Fitting an antibody to a barrel-like domain

How does a binder cover greasy side chains while also satisfying exposed backbone and scattered charges? That is the problem posed by this site of strands and loops on an allene oxide cyclase barrel-like domain-containing protein from Actinomycetes.

The target sequence: MATPIRLVSRRTRSTLPDMPTVGSTYVVLSDLFDDRGDAAGRGFATCSIVDVTAAGPVVAATMVLRLADGEIHYQRVFDRFGAYPRSGTGAILGGTGAYRDVLGEVEATWPDADQVDVVIHQVAGARG

The starting antibody Fv: VH: EVQLVESGGGLVQPGGSLRLSCAASGFTLSRYEMHWVRQAPGKGLEWVASIWPSFGVTYYADSVKGRFTISADTSKNTAYLQMNSLRAEDTAVYYCARAMGSFFTDDNREYWGQGTLVTVSS VL: DIQMTQSPSSLSASVGDRVTITCRASQSIDDELAWYQQKPGKAPKLLIYSASNLQSGVPSRFSGSRSGTDFTLTISSLQPEDFATYYCQQEYDAQYTFGQGTKVEIK

Co-folded model of the target and the binder:
């Protein structure tokens, strides 16, 4: 089992339009921090509104975490906005540089609307 | 300050129609799910309909499907409930309510209007 | 359809009493339950959302909890202003079903 990578993501920009529809896409930009609170990189999310249910919008997103020594890419669905804290998991799509062999899941926890606590759970020996 | 003001209630005969209005102030209506909830005299609360104005997505209670239409005019910051084919059992105070703004904003407050009375009687 | 069974339908209590009101959902609704207070001639007031989250401005004597499909509203020390009717509401699906209400009266 590899040691988890821990990051804090803070939103800096969202292009969510005022009157989105199902099928609308938007971007979310963020700053990344390590578990000491030091700057660790930038986050880039491409978000698509894929449904609206009784529980509200359903958003499919691809996240790119750009760190000093490579990137980690993951995807997940977001829903049930407004209930904080909330959490969920995403599938790691892969990585680059130091993270070229990354596999596993990302655990994301929202203590509030603007912050995501990100834990990257790597599967040891995934390439072995 | 946030306010919701219902209007358009009154006395109507069975089979008749009424249009209720919910005038919103102090917030942008398109950013919130809006609801109509009714309460017959001496009875409990019954949810009637909801709308996500920015998406145009609506939901209805089975008791009103096909007879009632919820809508919103974002340029007037107003939600509506068009009530057709009214029945005696539709007699109630009708409230509009704004849900918490969970997708667009961090506003965790819910607001209700004062209600408007609809009486369906011969 | 999700049914919400609220009990009791009424209760009598004195100022200072601990009051417990329950709702049972006919199926799992996760934490998607709200509690409302309503006084005669007034609109309902949201007390608790997402089963246990206290709405801003609501006194800390109110609390909500969940065990499976059973949800509880507790008033730890009843005050004169708490005599009202209380409703639960599921927000899990597009029926937004209310319980039938619990009237809390002065003993």
């Amino acid at each position: 089992m590899a040691t988890p990578i821990r990051l804090v993501s803070r939103r800096t920009r969202s292009t969510l339009p005022d009157m989105p529809t199902v099928g609308s896409t938007y971007v979310v930009l963020s700053d990344l921090f390590d578990d000491r609170g030091d700057a660790a990189g930038r986050g880039f999310a491409t978000c698509s509104i894929v449904d609206v249910t009784a529980a509200g919008p359903v958003v499919a997103a691809t996240m790119v975490l750009r760190l000093a020594d490579g990137e980690i890419h993951y995807q997940r669905v977001f829903d049930r906005f407004g209930a904080y804290p909330r959490s969920g998991t995403g599938a790691i799509l892969g990585g680059t540089g130091a993270y070229r062999d990354v596999l596993g899941e990302v655990e994301a926890t929202w203590p509030d609307a603007d912050q995501v606590d990100v834990v990257i759970h790597q599967v040891a020996g995934a390439r072995g | 300050e946030v306010q919701l003001v219902e209007s358009g209630g009154g006395l109507v005969q069975p089979g008749g129609s009424l249009r209720l209005s919910c005038a919103a102030s102090g917030f942008t209506l398109s950013r919130y799910e809006m609801h109509w909830v009714r309460q017959a005299p001496g009875k409990g609360l019954e949810w009637v309909a909801s709308i996500w104005p920015s998406f145009g997505v609506t939901y209805y209670a089975d008791s009103v499907k096909g007879r009632f239409t919820i809508s919103a005019d974002t340029s007037k910051n107003t939600a509506y409930l068009q009530m057709n084919s009214l029945r005696a059992e539709d007699t109630a105070v009708y409230y509009c309510a704004r849900a918490m703004g969970s997708f667009f904003t961090d506003d965790n407050r819910e607001y209700w209007g004062q209600g408007t009375l609809v009486t369906v009687s011969s | 359809d999700i049914q919400m069974t609220q009990s009791p339908s009424s209760l009598s209590a004195s100022v200072g009493d601990r009051v417990t009101i329950t709702c049972r959902a006919s199926q799992s609704i996760d934490d998607e339950l709200a509690w409302y207070q309503q006084k005669p001639g007034k609109a309902p007031k949201l007390l608790i959302y997402s089963a246990s989250n206290l709405q801003s401005g609501v006194p800390s004597r109110f609390s909500g909890s969940r065990s499976g499909t059973d949800f509880t509203l507790t008033i730890s020390s009843l005050q004169p202003e708490d005599f009202a009717t209380y409703y639960c509401q599921q927000e899990y699906d597009a029926q937004y079903t209310f319980g039938q209400g619990t009237k809390v009266e002065i003993k």

Binder residues are marked HC (heavy chain) or LC (light chain), and unmarked residues belong to the target. Numbering runs sequentially along each chain. All structures and binding changes here are computed predictions, not observations. The starting design is the current lead as we begin.

The first trial makes the replacements HC Trp52→His and HC Phe103→Met. The tryptophan rests on Val52, Gly56 and Pro57, and the phenylalanine on Leu16, Ile49, Pro57, Val59 and Phe81. The pair comes out far behind in the prediction, with no reliable binding pose. Losing broad rings from a hydrophobic surface is a plausible cause.

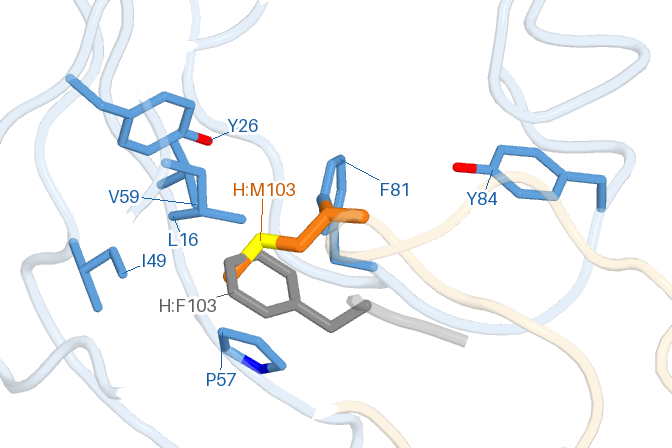
HC Phe103→Met near Leu16, Pro57 and Phe81, with the old side chain gray, the new one orange and target residues blue. Throughout, dashed lines are the polar contacts of just the one model drawn; the text counts only contacts that most of the models share.

Next come HC Arg31→Lys, HC Ser54→Leu, HC Val57→Met and HC Tyr59→Asn. The old residues respectively form a salt bridge with Asp18, touch Met19, touch Val52, and hydrogen-bond to the Val52 backbone while covering Thr53 and Ala54. In the prediction, this variant falls far behind. Its placement is uncertain, and the blame cannot be divided.

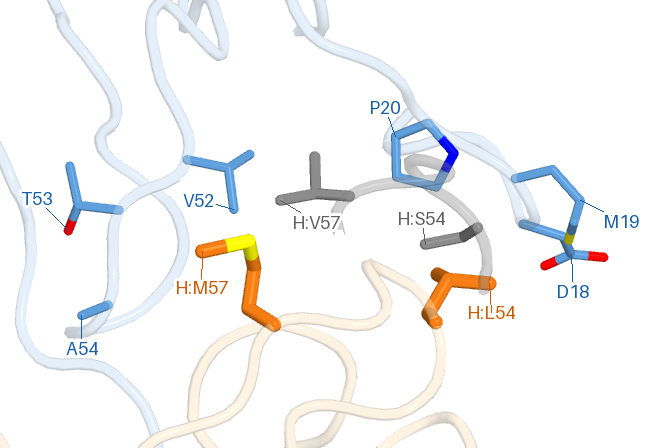
HC Ser54→Leu and HC Val57→Met near Met19, Pro20 and Val52.

LC Asn53→Met changes a residue that just grazes Tyr84. The prediction puts it about level, so the current lead stays. Methionine lies against Tyr84 and Pro85, and other LC residues gain contacts with Tyr84 and Arg80. More contact need not mean better predicted binding.

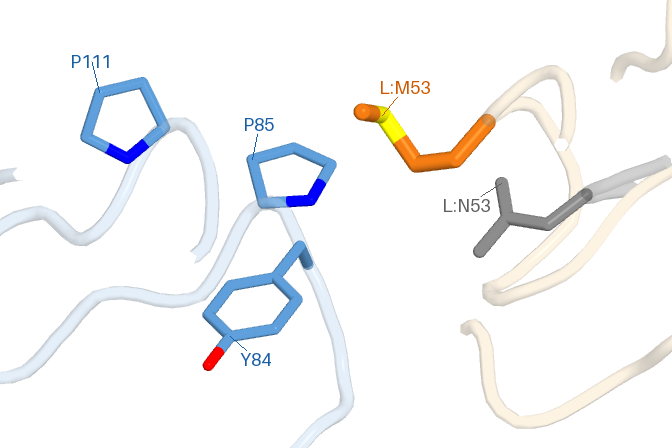
LC Asn53→Met beside Tyr84 and Pro85.

The following trial combines HC Phe55→Tyr, HC Tyr59→Phe and LC Tyr92→Ile. HC Phe55 sits among Pro20, Thr21, Ile49, Val52 and Pro57, HC Tyr59 bonds to the Val52 backbone, and LC Tyr92 brushes Arg80. The result is far behind in the prediction and has no dependable pose. Adding a hydroxyl in greasy surroundings and removing one that bonds could both be costly.

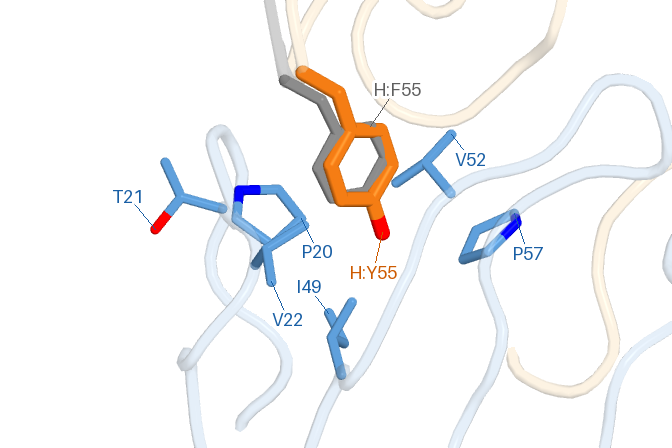
HC Phe55→Tyr among Pro20, Ile49, Val52 and Pro57.

Now take HC Phe103→Thr, LC Tyr92→Gly and LC Tyr96→Phe. These positions respectively fill the patch around Phe81, skim Arg80 and hydrogen-bond to the Ala54 backbone. Together they come out far behind in the prediction, without a settled pose. Threonine may be too small for the patch.

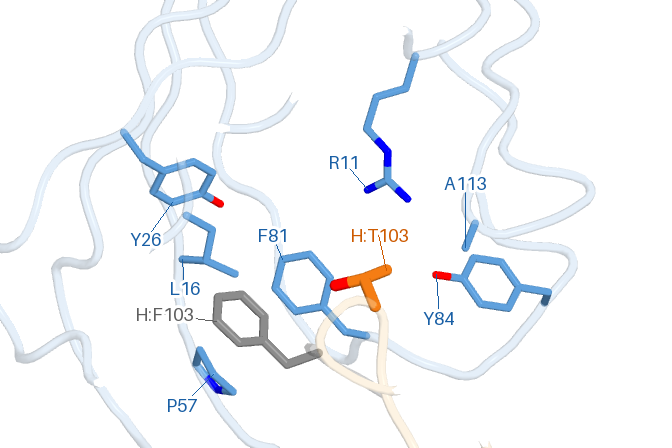
HC Phe103→Thr, overlaid on the earlier design's pose, near Leu16, Tyr26 and Phe81.

LC Asp93→Lys reverses a charge that lies in faint contact with Ala54. It comes out plainly behind in the prediction. Lysine finds no lasting partner, while HC Met100 and LC Tyr49 settle onto Ala83. These contacts do not explain the loss.

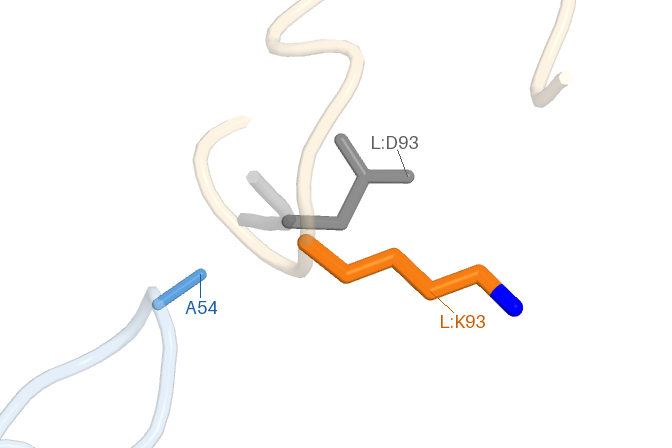
LC Asp93→Lys near Ala54.

Another trial joins HC Phe103→Asn, in the hydrophobic patch, with LC Tyr92→Leu and LC Ala94→Ile, whose old residues lightly touch Arg80 and Ala54 respectively. The prediction leaves it far behind and cannot place it reliably. A polar amide probably suits the patch poorly, though the other replacements may contribute.

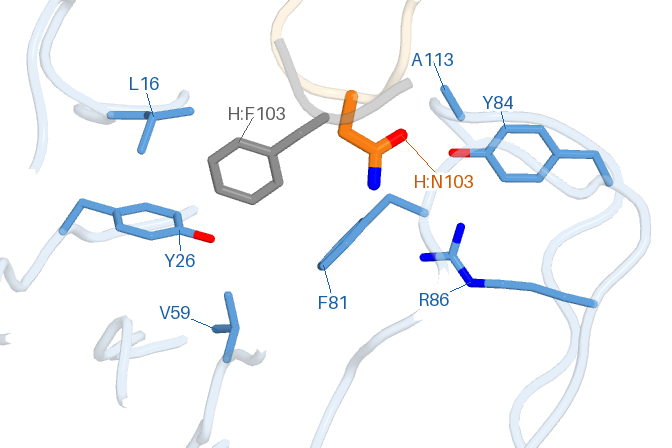
HC Phe103→Asn, overlaid on the earlier design's pose, near Leu16, Val59 and Phe81.

Consider HC Thr58→Ala with LC Tyr96→Phe. The threonine has no regular target contact, and the tyrosine bonds to the Ala54 backbone. This pair comes out plainly ahead in the prediction and becomes the current lead. HC Ala58 stays clear of the target, while LC Phe96 presses on Ala54. Nonpolar contact seems sufficient there, so the earlier failure that included LC Phe96 probably arose from its companions.

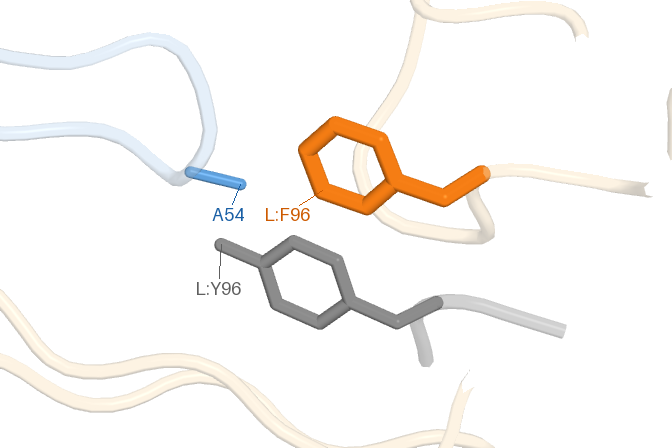
LC Tyr96→Phe beside Ala54.

HC Glu33→Gln, HC Asp106→Ser and LC Glu91→Leu each remove an acid. HC Glu33 grazes Ala54, HC Asp106 lies on Ala113 near the like charge of Asp114, and LC Glu91 grazes Arg80. The trio moves plainly ahead in the prediction and is kept. HC Gln33 hydrogen-bonds to the Ala54 backbone, HC Ser106 retains Ala113, and the LC Leu91 backbone bonds to Arg80. New bonds and relieved repulsion may share the credit.

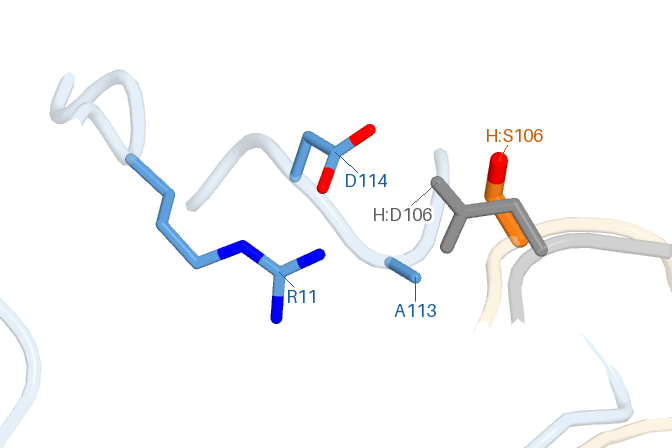
HC Asp106→Ser near Arg11, Ala113 and Asp114.

We then try HC Phe55→Ile, HC Tyr59→His and LC Phe96→Leu. The first ring spans the patch from Pro20 to Pro57, and the other two flank Ala54. The variant lands far behind in the prediction, with no trustworthy pose. Smaller side chains may cover these surfaces too poorly.

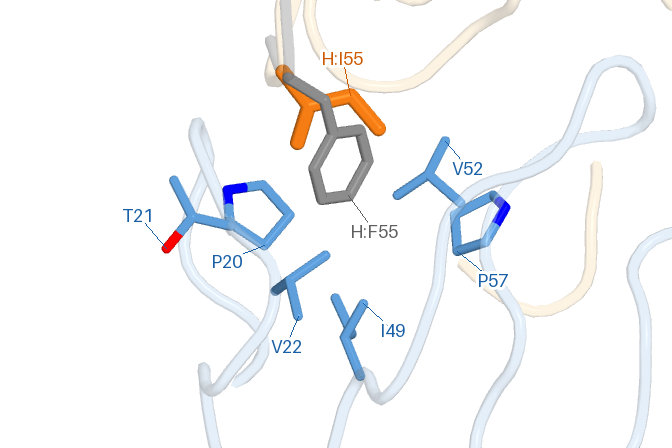
HC Phe55→Ile among Pro20, Ile49, Val52 and Pro57.

The next trial makes HC Ser30→Leu, HC Phe55→Tyr and HC Ser106→Val, at positions that respectively brush Met19, fill the Pro20 patch and rest on Ala113. It comes out far behind in the prediction. HC Leu30 lies against Met19, but HC Tyr55 loses Thr21 and Ile49, and HC Val106 only skims Ala113 and Asp114. HC Phe103 also leaves Ile49, HC Phe104 leaves Pro20 and HC Ser54 leaves Met19. The added hydroxyl may keep the rings from seating fully.

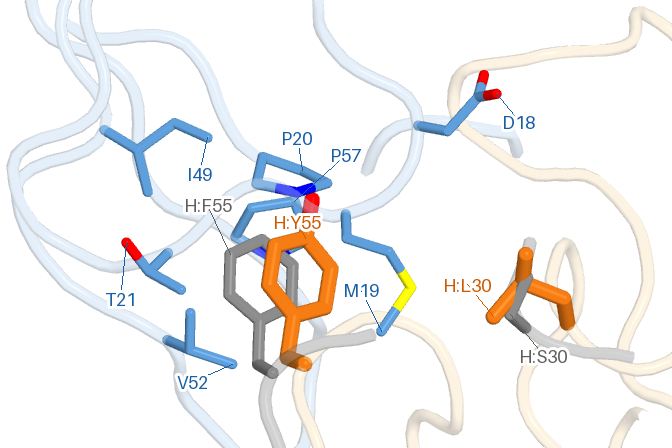
HC Phe55→Tyr and HC Ser30→Leu near Met19, Pro20 and Ile49.

LC Tyr49→Arg is paired with LC Asn53→Asp. In the current lead, this framework tyrosine covers Ala83 and bonds to the Tyr84 backbone, while the asparagine grazes Pro85. The prediction puts the pair far behind. Arginine hardly reaches Ala83, and aspartate loses contact. HC Trp52 gains a bond to the Thr53 backbone but leaves Pro57, and LC Tyr92 loses its backbone bond to Arg80. Charges seem a poor exchange for the tyrosine's fit.

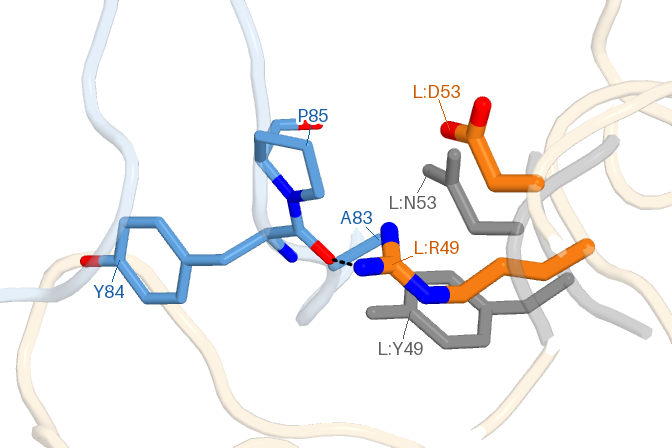
LC Tyr49→Arg and LC Asn53→Asp beside Ala83, Tyr84 and Pro85.

Now come HC Ser54→Ile, HC Thr105→Asp, LC Ser50→Asn and LC Gln55→Tyr. The first touches Met19, the next two graze Ala113 and Ala83 respectively, and the last has no steady partner. Coming out plainly ahead in the prediction, the set becomes the current lead. HC Ile54 covers Met19 and Pro20, LC Asn50 bonds to the Ala83 backbone, HC Asp105 brushes Tyr84 and Ala113, and LC Tyr55 remains apart. HC Trp52 also gains Ala55, and HC Asn108 gains Ala83. Wider nonpolar cover and the new bond may both help.

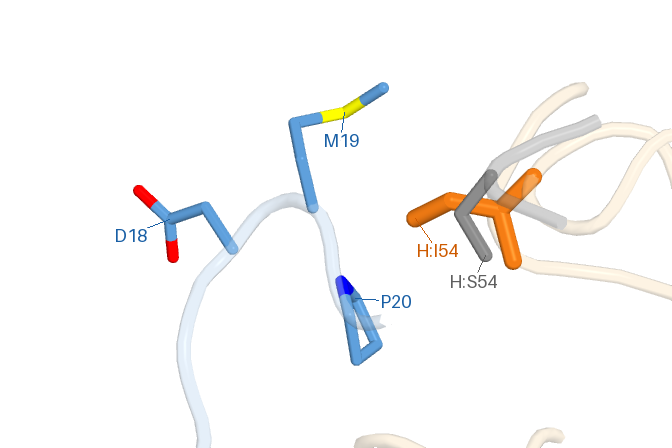
HC Ser54→Ile near Asp18, Met19 and Pro20.

HC Gly101→Arg adds a long side chain where glycine skims Gly82 and Ala83. It comes out plainly ahead in the prediction and is carried forward. Arginine lies against Ala55, and HC Ser102 gains a backbone-to-backbone hydrogen bond with Phe81. Packing and a better-placed loop apparently outweigh the like charge of nearby Arg80.

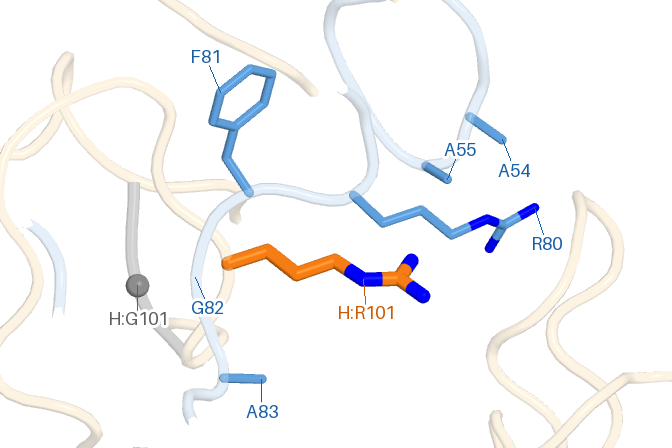
HC Gly101→Arg near Ala55, Arg80 and Phe81.

HC Phe103→Arg changes the ring that now contacts Leu16, Tyr26, Ile49, Pro57, Val59 and Phe81. Alone, it drops the design far behind in the prediction and leaves no credible pose. The likely reason is that this hydrophobic patch cannot readily bury a charge.

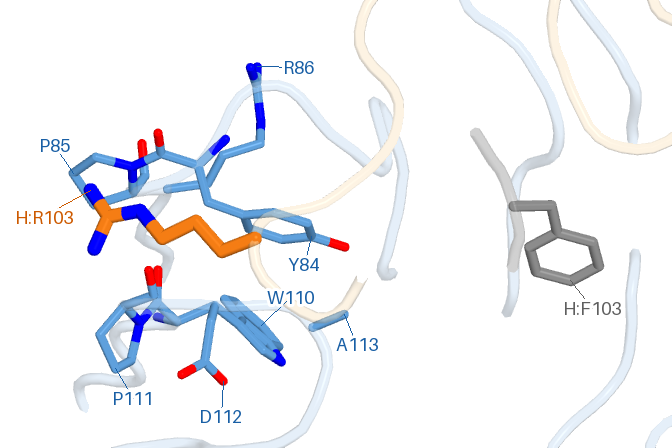
HC Phe103→Arg, overlaid on the earlier design's pose, near Tyr84, Arg86 and Ala113.

HC Arg101→Lys, HC Phe103→Trp and HC Asn108→Asp alter the contact with Ala55, the ring in that patch, and an amide bonded to the Ala83 and Tyr84 backbone. The combination comes out far behind in the prediction. Tryptophan keeps the same partners, but lysine shifts to Phe81 and Gly82, and aspartate only brushes Tyr84. The HC Ser102 bond to Phe81 and a salt bridge from LC Glu32 to Arg86 disappear. Lost polar contacts may be responsible, since aspartate cannot donate hydrogen bonds as asparagine does.

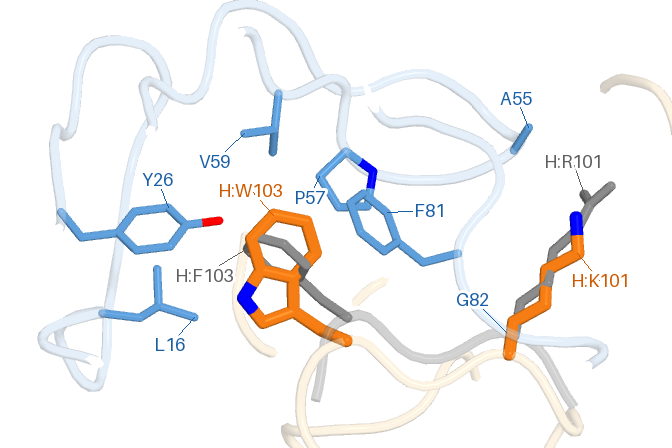
HC Phe103→Trp and HC Arg101→Lys near Tyr26, Ala55 and Phe81.

The best design is therefore the lead established by HC Gly101→Arg. It comes out far ahead of the start in the prediction, with a confidently modelled interface. It also carries HC Gln33, HC Ile54, HC Ala58, HC Asp105, HC Ser106, LC Asn50, LC Tyr55, LC Leu91 and LC Phe96.

Its sequence: VH: EVQLVESGGGLVQPGGSLRLSCAASGFTLSRYQMHWVRQAPGKGLEWVASIWPIFGVAYYADSVKGRFTISADTSKNTAYLQMNSLRAEDTAVYYCARAMRSFFDSDNREYWGQGTLVTVSS VL: DIQMTQSPSSLSASVGDRVTITCRASQSIDDELAWYQQKPGKAPKLLIYNASNLYSGVPSRFSGSRSGTDFTLTISSLQPEDFATYYCQQLYDAQFTFGQGTKVEIK

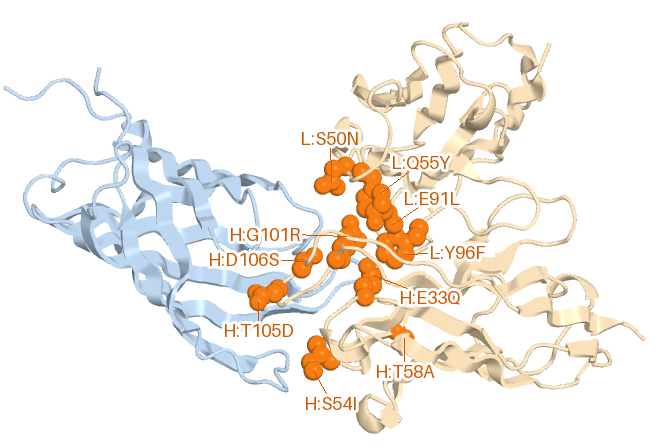
The whole final complex, with the target pale blue, the binder pale orange and side chains that differ from the start as orange spheres.

The predictions favor aromatic cover of the hydrophobic surface: phenylalanine at HC 55 and HC 103, and tryptophan at HC 52, bordered by HC Ile54 and LC Phe96. They favor neutral hydrogen-bonding side chains facing exposed backbone, with HC Gln33 and HC Tyr59 around Ala54, and HC Asn108, LC Tyr49 and LC Asn50 at Ala83 and Tyr84. HC Arg101 supplies reach to Ala55. In the final model, LC Glu32 pairs with Arg80 and Arg86, and HC Asp105 with Arg11 despite nearby Asp114.

The clearest things to avoid are arginine at HC 103 and lysine at LC 93, each tested alone. Combined trials also argue, less directly, against shrinking the central rings, adding a hydroxyl at HC 55, or putting charges in place of the neutral groups that bond to the target's backbone.